# Reading a nanobody interface, swap by swap

The target is a heavy-metal-associated domain-containing protein from a Spirochaetaceae bacterium: MEKTLLDMQGGTCTSCSIAIEHFAKRLKGISFVEVDRGKSRIYLEHDGDQANVDKVIEMVQRIGYDAWPAKQAEADQAAPASD

The binder is a nanobody, which starts as: QVQLQESGGGLVQAGGSLRLSCAASGSSIRHLVVGWYRQAPGKQREFVAISLEDLTDYAGSVKGRFTISRDNAKNTVYLQMNSLEPEDTAVYYCNVIRNGRDYWGQGTQVTVSA

Folding the sequences together gives this model.
């Protein structure tokens, strides 16, 4: 399991976040998706296949946003806090 | 700008079926995210079904009973609702996403009697 953080830019409509989470989770190799609208980021857990991450980015672009990988150090720091 | 008009709601007995339609104008929905949401009295609007081209997903409470589909030639989205339960009673809203913006219809009432 690998963790990837994407930055995103665009509108922040509620149904857009629902769409991203539902469809990205349907992609092969994606096990967890969380959209953080407040920070304009998408948190992914996946199988390490970059092609599956690229499909998430493509889908975000179809919705009318844009997305791109955050730096690796930021991705590690942005991981959800454990409680 | 996208305009949406739902139809097909009504009163039905538990165990029955209804098909909702949502006619879209102002933009083709062929490549857009489309979906259905519902709002029961005193509750927040909740997700029901969503579609993007060949991909679909459903709320757990309706999976196996409801089917979203579309007819791109008619620019129309459908929701087939089978095995209806009183808990499905709500106003059903069609949703389209275009350029990162929500568009909503006015809703159609579905009432399921015991």
């Amino acid at each position: 399991m690998e963790k990837t953080l994407l930055d995103m830019q665009g509108g922040t409509c509620t149904s857009c976040s629902i769409a991203i989470e539902h469809f990205a989770k349907r992609l092969k190799g994606i096990s967890f998706v969380e959209v953080d609208r407040g920070k304009s980021r998408i948190y992914l857990e996946h199988d390490g296949d970059q092609a599956n991450v690229d499909k998430v980015i493509e889908m975000v672009q179809r919705i009318g946003y844009d997305a791109w990988p955050a730096k690796q150090a930021e991705a590690d720091q942005a991981a959800p806090a454990s409680d | 700008q996208v305009q949406l008009q739902e139809s097909g709601g009504g009163l039905v007995q538990a165990g029955g079926s209804l098909r909702l339609s949502c006619a879209a104008s102002g933009s083709s929905i062929r490549h857009l995210v489309v979906g259905w949401y519902r709002q029961a009295p005193g509750k927040q609007r909740e997700f029901v079904a969503i579609s993007l081209e060949d991909l679909t997903d459903y709320a757990g409470s309706v999976k196996g009973r409801f089917t979203i589909s579309r007819d791109n030639a008619k620019n129309t989205v459908y929701l087939q609702m089978n095995s209806l339960e009183p808990e499905d009673t709500a106003v059903y809203y069609c949703n389209v996403i275009r350029n990162g913006r929500d568009y909503w219809g006015q809703g159609t009432q579905v009432t399921v009697s015991a």

The site on the target includes a helix running through Ser15, Ile18, Ala19, His22, Phe23 and Arg26, and another carrying Met59, Arg62 and Ile63. Loops contribute Gln9, Cys13, Gly64 and Tyr65. The nanobody's CDR2 lies around the target's Phe23, its CDR3 near the target's Ser15, and its framework against the target's Ile18 and His22.

Numbering is sequential along each chain, with no antibody scheme applied. All structures and outcomes here come from computation rather than experiment. Each variant is compared with the working design, the best so far.

## 1. Positions 95 and 97

What happens to predicted binding with N95H and I97F? It gets weaker. In CDR3, Asn95 hydrogen-bonds to the target's Ser15, and Ile97 packs against its Ser15 and Cys16. With rings at both positions, the complex cannot be modelled reliably. Crowding is a plausible cause, though either swap could be responsible.

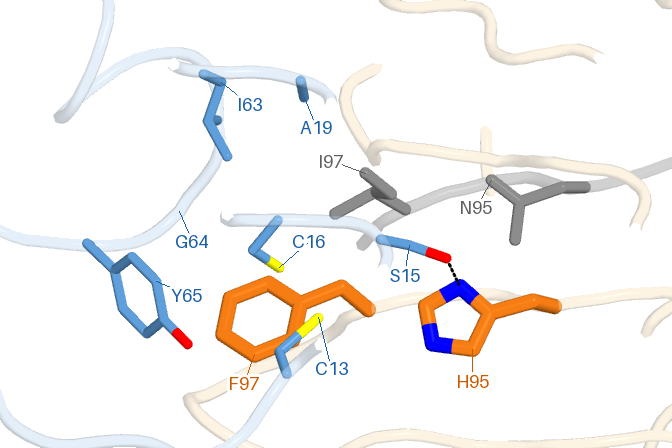
N95H and I97F near the target's Ser15 and Cys16, with old side chains gray, new ones orange and target residues blue. Throughout, dashed lines are the polar contacts of just the one model drawn; the text goes by what most predictions agree on, which may be fewer bonds.

## 2. Positions 52 and 57

How is modelled binding affected by L52F and D57T? It isn't, really. In CDR2, Phe52 extends leucine's contact with the target's Phe23 to its Arg62 and Ile63. Thr57 gives up aspartate's hydrogen bond to the target's His22, and Gly100 loses its backbone bond to the target's Ile63. Gains and losses may cancel, and the working design stands.

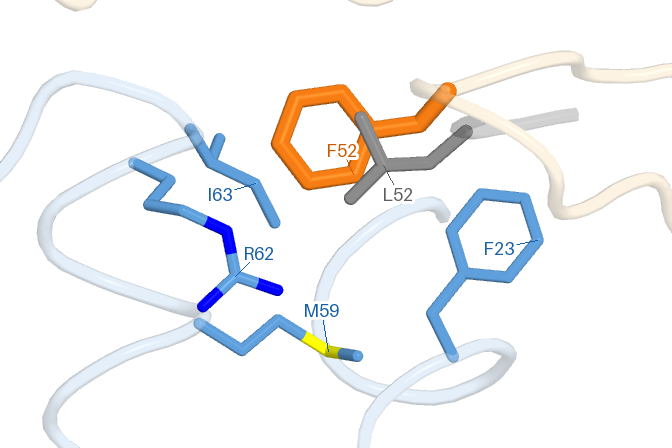
L52F beside the target's Phe23, Arg62 and Ile63.

## 3. Positions 56 and 100

How do T56I and G100R change predicted binding? They boost it. Position 56, in CDR2, only grazes the target before and after. In CDR3, Arg100 trades glycine's backbone bond to the target's Ile63 for a hydrogen bond to its Gly64 backbone and packing against its Tyr65. That reach may help, even as Asn95 loses its hydrogen bond, but neither swap is tested alone. Both enter the working design.

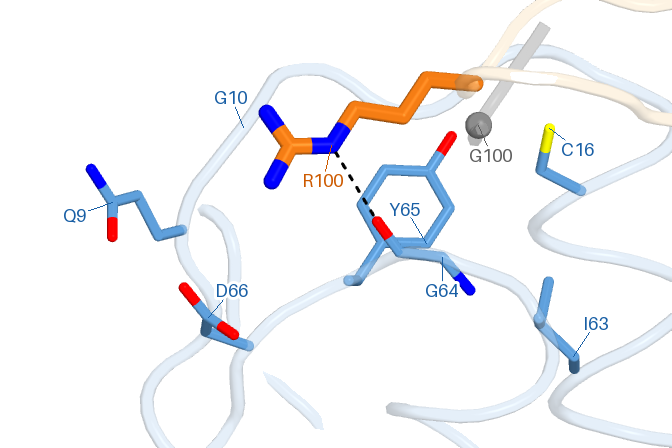
G100R near the target's Ile63, Gly64 and Tyr65.

## 4. Positions 97 and 102

Does the I97Q, D102Y variant gain or lose predicted affinity? It loses a great deal. In CDR3, Asp102 rests against the target's Cys13 and hydrogen-bonds to its Ser15, while Ile97 supplies nonpolar packing alongside. The swaps replace a small carboxylate with a ring and a hydrocarbon with an amide. No trustworthy arrangement emerges, so we cannot follow the new contacts.

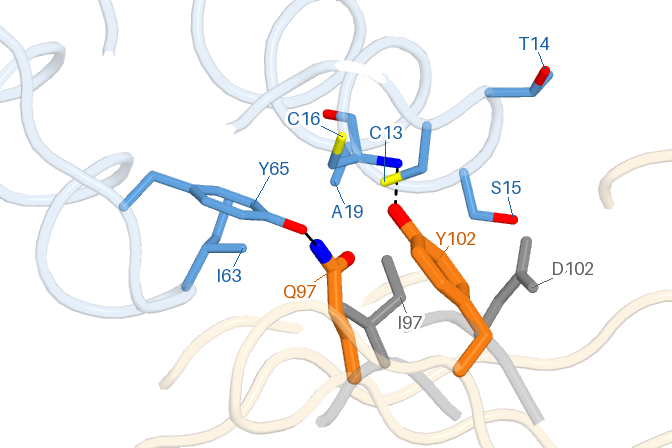
I97Q and D102Y near the target's Cys13, Ser15 and Cys16.

## 5. Positions 52 and 57

Is the target expected to be bound less tightly after L52W and D57Y? Yes, far less tightly. Trp52 adds the target's Met59 and Ile63 to leucine's contacts. Tyr57 keeps a hydrogen bond to the target's His22 but leaves its Arg26. The contacts hardly explain so large a drop, although removing an acid beside an arginine may contribute.

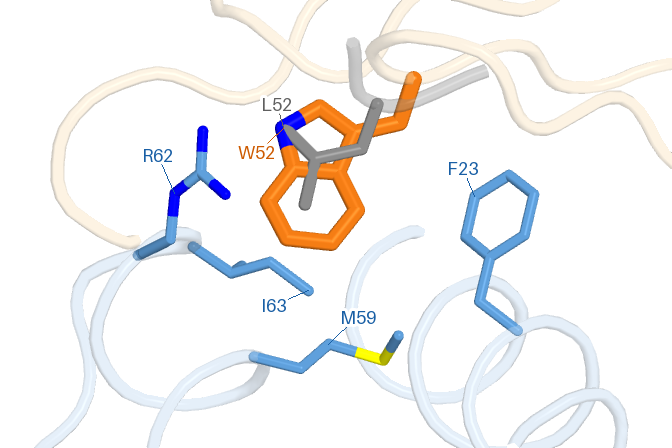
L52W beside the target's Phe23, Met59, Arg62 and Ile63.

## 6. Positions 56 and 102

What is the computed effect of I56Y and D102F on binding? Strongly negative. Ile56 has little contact to lose, whereas Asp102 hydrogen-bonds to the target's Ser15, which a phenylalanine side chain cannot do. The model finds no dependable placement. Suspicion falls on position 102, though again it changes in company.

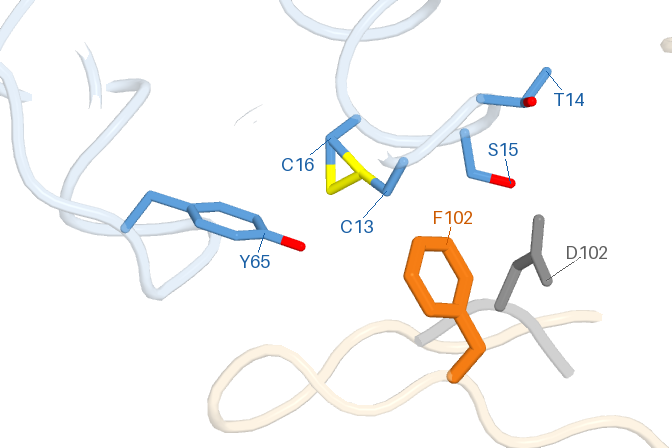
D102F near the target's Cys13 and Ser15.

## 7. Positions 98 and 100

What happens to modelled binding if we go with R98E and R100G? It weakens. CDR3 position 98 has no lasting target contact with either charge. Gly100 recovers its backbone bond to the target's Ile63 but surrenders arginine's hold on the target's Gly64 and Tyr65. That loss may matter, as may the charge reversal.

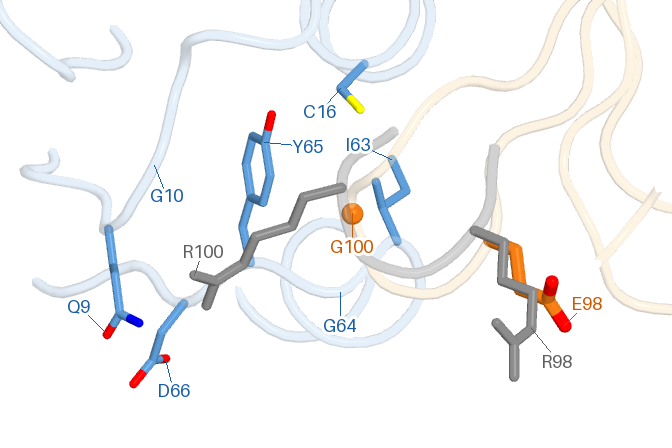
R98E and R100G, shown with the target's Ile63, Gly64 and Tyr65.

## 8. Position 102

How is predicted binding affected by D102E? Positively. Glutamate keeps aspartate's contact with the target's Cys13 and hydrogen bond to its Ser15, and adds a bond to that serine's backbone. Asn95 also regains its bond to the same serine. The extra methylene probably lets the carboxylate reach the start of the helix, where backbone NH groups often welcome negative charge. This swap earns the credit alone and joins the working design.

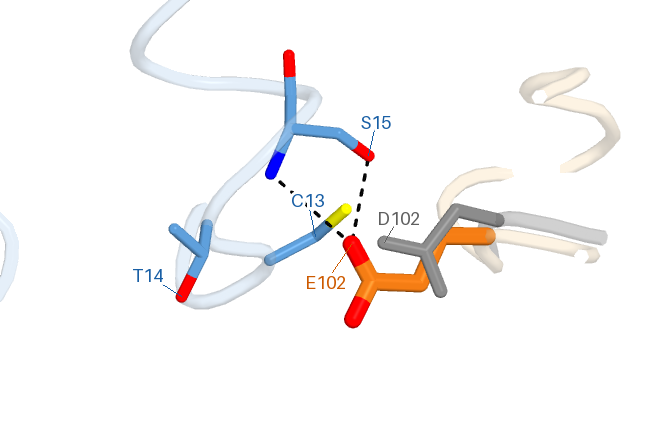
D102E beside the target's Cys13, Thr14 and Ser15.

## 9. Positions 50 and 52

Briefly, what do I50T and L52A do to computed binding? They erode it. Both CDR2 positions still touch the target's Phe23, but Thr50 no longer reaches its Ala19, nor Ala52 its Arg62. Shrinking both side chains, and making one polar, probably leaves too little nonpolar cover around the ring.

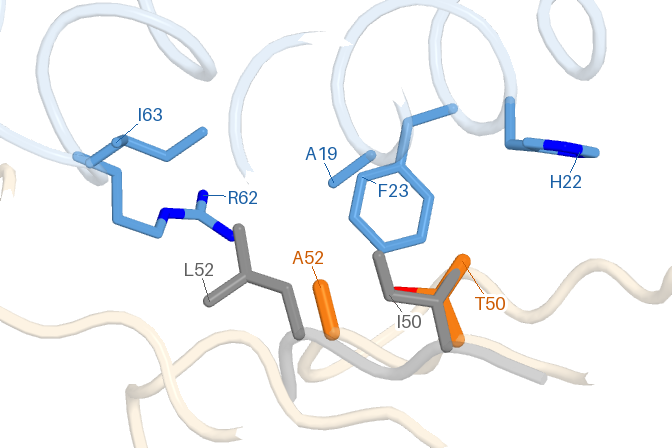
I50T and L52A around the target's Ala19, Phe23 and Arg62.

## 10. Position 55

Does L55W gain or lose modelled affinity? It loses affinity. Leucine at this CDR2 position packs against the target's Phe23. Tryptophan also reaches the target's Met59 and Arg62, and Asp57 gains a salt bridge to its Arg26. These additions do not explain the decline, but they do show that touching more of the target need not help.

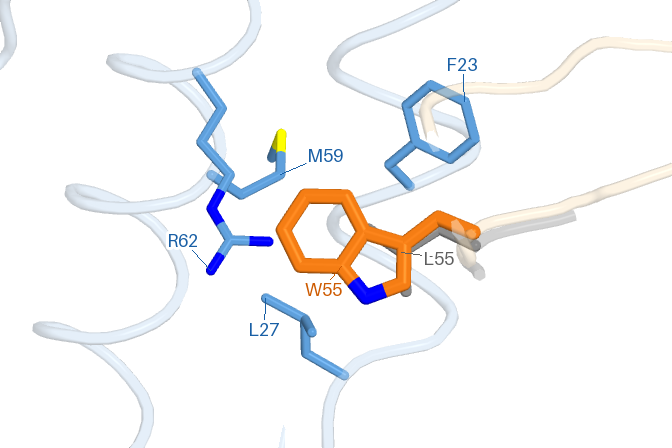
L55W among the target's Phe23, Met59 and Arg62.

## 11. Positions 52 and 95

Is the target predicted to be held less tightly after L52F and N95F? Yes, much less. Phe52 adds contact with the target's Ile63, while Phe95 loses asparagine's hydrogen bond and merely brushes the target's Ser15. Since L52F was tolerated in variant 2, N95F is the likelier cause, perhaps because a ring suits this polar spot poorly.

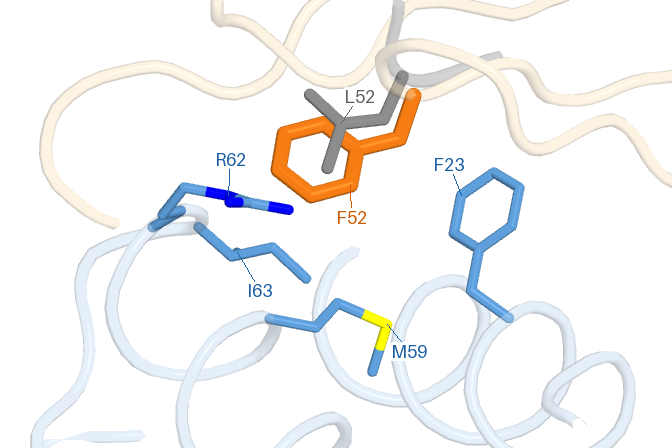
L52F near the target's Phe23, Arg62 and Ile63.

## 12. Positions 50 and 51

What is the predicted effect of I50Y and S51Y on binding? Neutral. Tyr50 keeps isoleucine's contacts, adds the target's Ile18 and hydrogen-bonds to its Ser15 backbone. Neighboring position 51 stays marginal. Lost hydrogen bonds from Asn95 and the Ile56 backbone may offset the gains, and neither swap is kept.

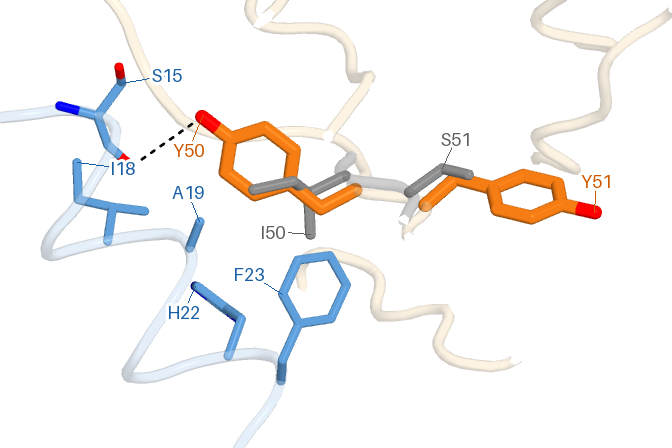
I50Y and S51Y near the target's Ser15, Ile18, Ala19 and Phe23.

## 13. Positions 55 and 100

What happens to computed binding with L55E and R100G? It is roughly unchanged. Glu55 retains leucine's packing on the target's Phe23 and adds a salt bridge to its Arg26. Gly100 replaces arginine's packing with backbone hydrogen bonds to the target's Ile63 and Tyr65. The new bonds may compensate for the missing side chain. The working design stays as it is.

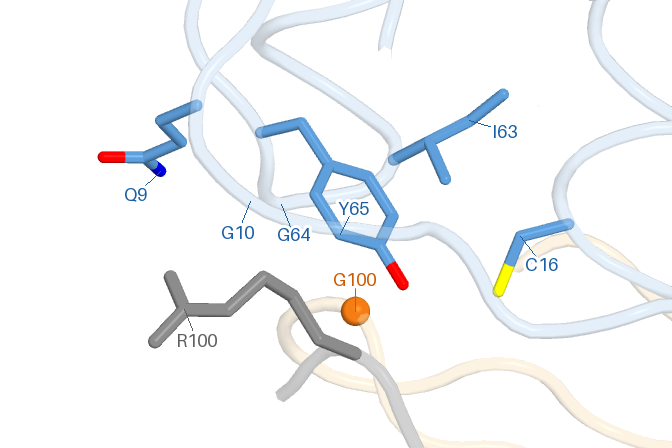
R100G beside the target's Ile63, Gly64 and Tyr65.

## 14. Position 101

How is predicted binding affected by R101T? Hardly at all. Neither arginine nor threonine makes steady contact with the target from this CDR3 position, so there is presumably little to gain or lose. Arg101 remains.

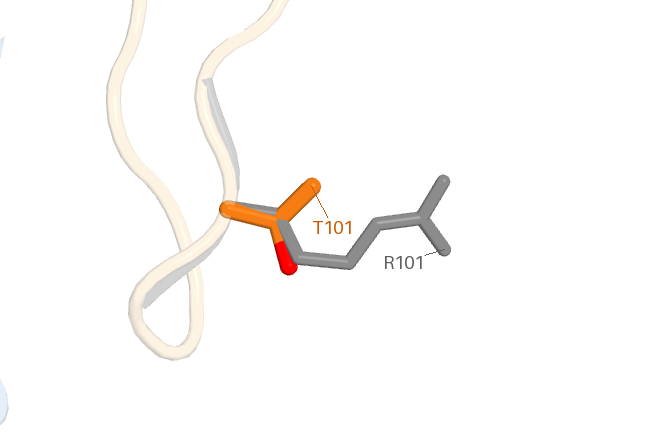
R101T, with no target residue close enough to draw.

## 15. Positions 52 and 54

How do L52Y and D54L change modelled binding? They reduce it. Tyr52 adds the target's Met59 to leucine's contacts. Nearby in CDR2, Asp54 just grazes the target's Arg62, while Leu54 has no steady partner. Asn95 loses its hydrogen bond, though other bonds appear. The contacts give no clear explanation, but removing negative charge near an arginine may cost something.

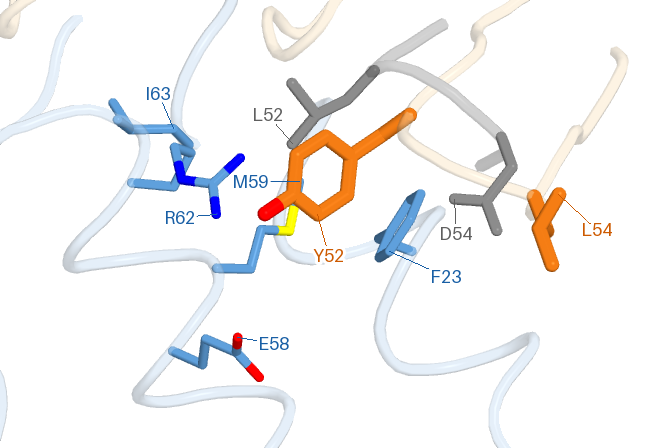
L52Y and D54L near the target's Phe23, Met59 and Arg62.

## 16. Positions 33 and 102

Does the V33I, E102K variant gain or lose computed affinity? It loses heavily. Val33, in CDR1, packs against the target's Phe23 and Ile63, and Glu102 bonds to its Ser15. Afterward there is no credible model of the complex. Lysine cannot accept hydrogen bonds as a carboxylate does, making it the stronger suspect, though crowding by isoleucine remains possible.

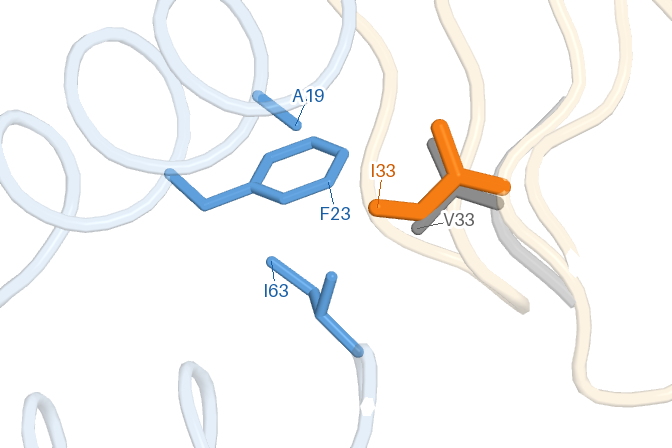
V33I near the target's Ala19, Phe23 and Ile63.

## 17. Positions 50 and 55

Is the target expected to be bound less tightly after I50V and L55D? No, more tightly. Val50 loses the target's Ala19 but stays on its Phe23. Asp55 keeps leucine's contact with that ring and forms salt bridges to both of the target's flanking arginines, Arg26 and Arg62, where glutamate bridged only to Arg26. This pairing is the likely benefit, although the swaps are not separated. Both are carried forward.

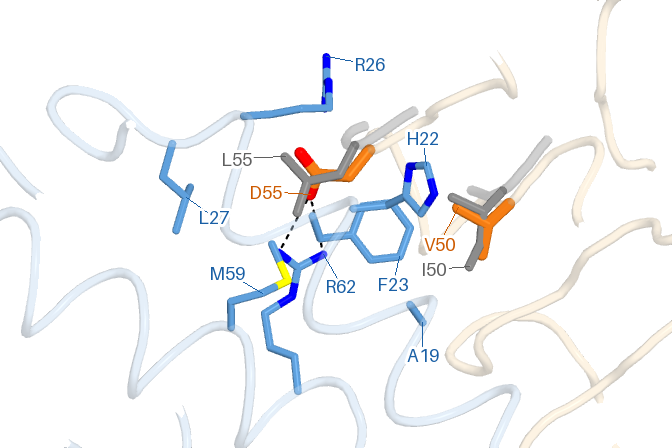
I50V and L55D near the target's Phe23, Arg26 and Arg62.

## 18. Positions 100 and 102

What is the modelled effect of R100W and E102G on binding? Sharply negative. Trp100 packs against the target's Gln9 and Tyr65 but lacks arginine's bond to its Gly64 backbone. Gly102 scarcely reaches the target's Cys13 and Ser15, and glutamate's hydrogen bonds vanish. The added ring apparently cannot repay these polar losses.

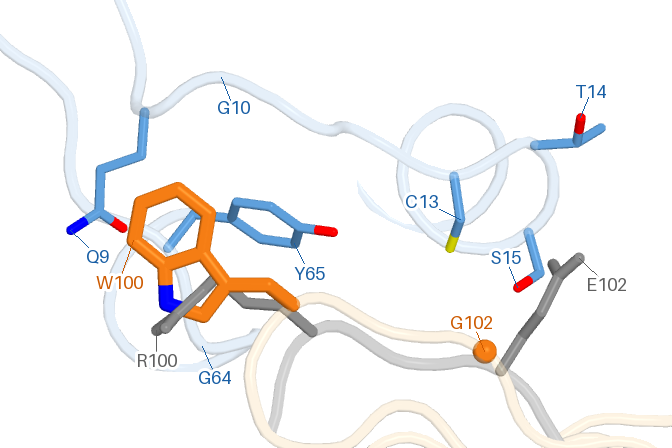
R100W and E102G near the target's Gln9, Ser15, Gly64 and Tyr65.

## What does this target want?

The best design is variant 17, which carries I50V, L55D, T56I, G100R and D102E. Its interface is modelled with confidence, and it is predicted to bind far better than the starting nanobody.

Its sequence is: QVQLQESGGGLVQAGGSLRLSCAASGSSIRHLVVGWYRQAPGKQREFVAVSLEDDIDYAGSVKGRFTISRDNAKNTVYLQMNSLEPEDTAVYYCNVIRNRREYWGQGTQVTVSA

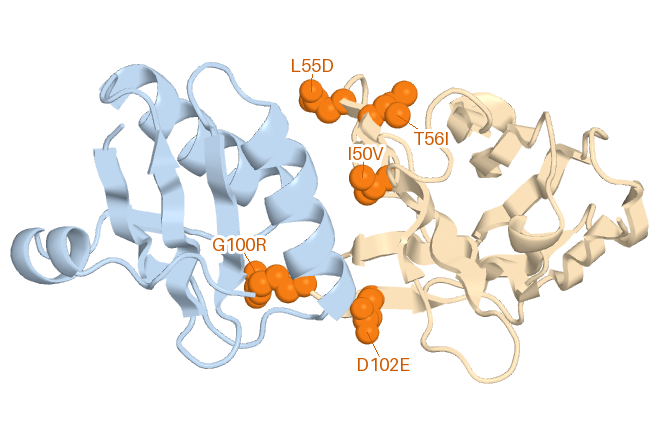
The final complex, with the target pale blue, the binder pale orange and side chains that differ from the start as orange spheres.

Around the target's Ser15, the predictions favor hydrogen bonding from the nanobody's Glu102 and Asn95, with Ile97 packing alongside. Glutamate at 102 is the only gain shown by a single swap. Every variant without an acid there is predicted to bind far worse, though each also carries a second swap.

Around the target's Phe23, they favor modest nonpolar side chains, Val50 and Leu52, bordered by acids. The nanobody's Asp55 pairs with the target's Arg26 and Arg62, its Glu53 with Arg62, and its Asp57 hydrogen-bonds to the target's His22. The nanobody's Arg100 suits the target's Gly64–Tyr65 loop, although glycine can be tolerated. Its Val33, Tyr37 and Phe47 supply further packing.

The predictions argue against removing the acid at 102, placing rings at 95 or tryptophan at 55, and shrinking 50 and 52 together to threonine and alanine. No variant that introduces an aromatic side chain improves on the working design, so well-placed polar groups look more promising here than added bulk.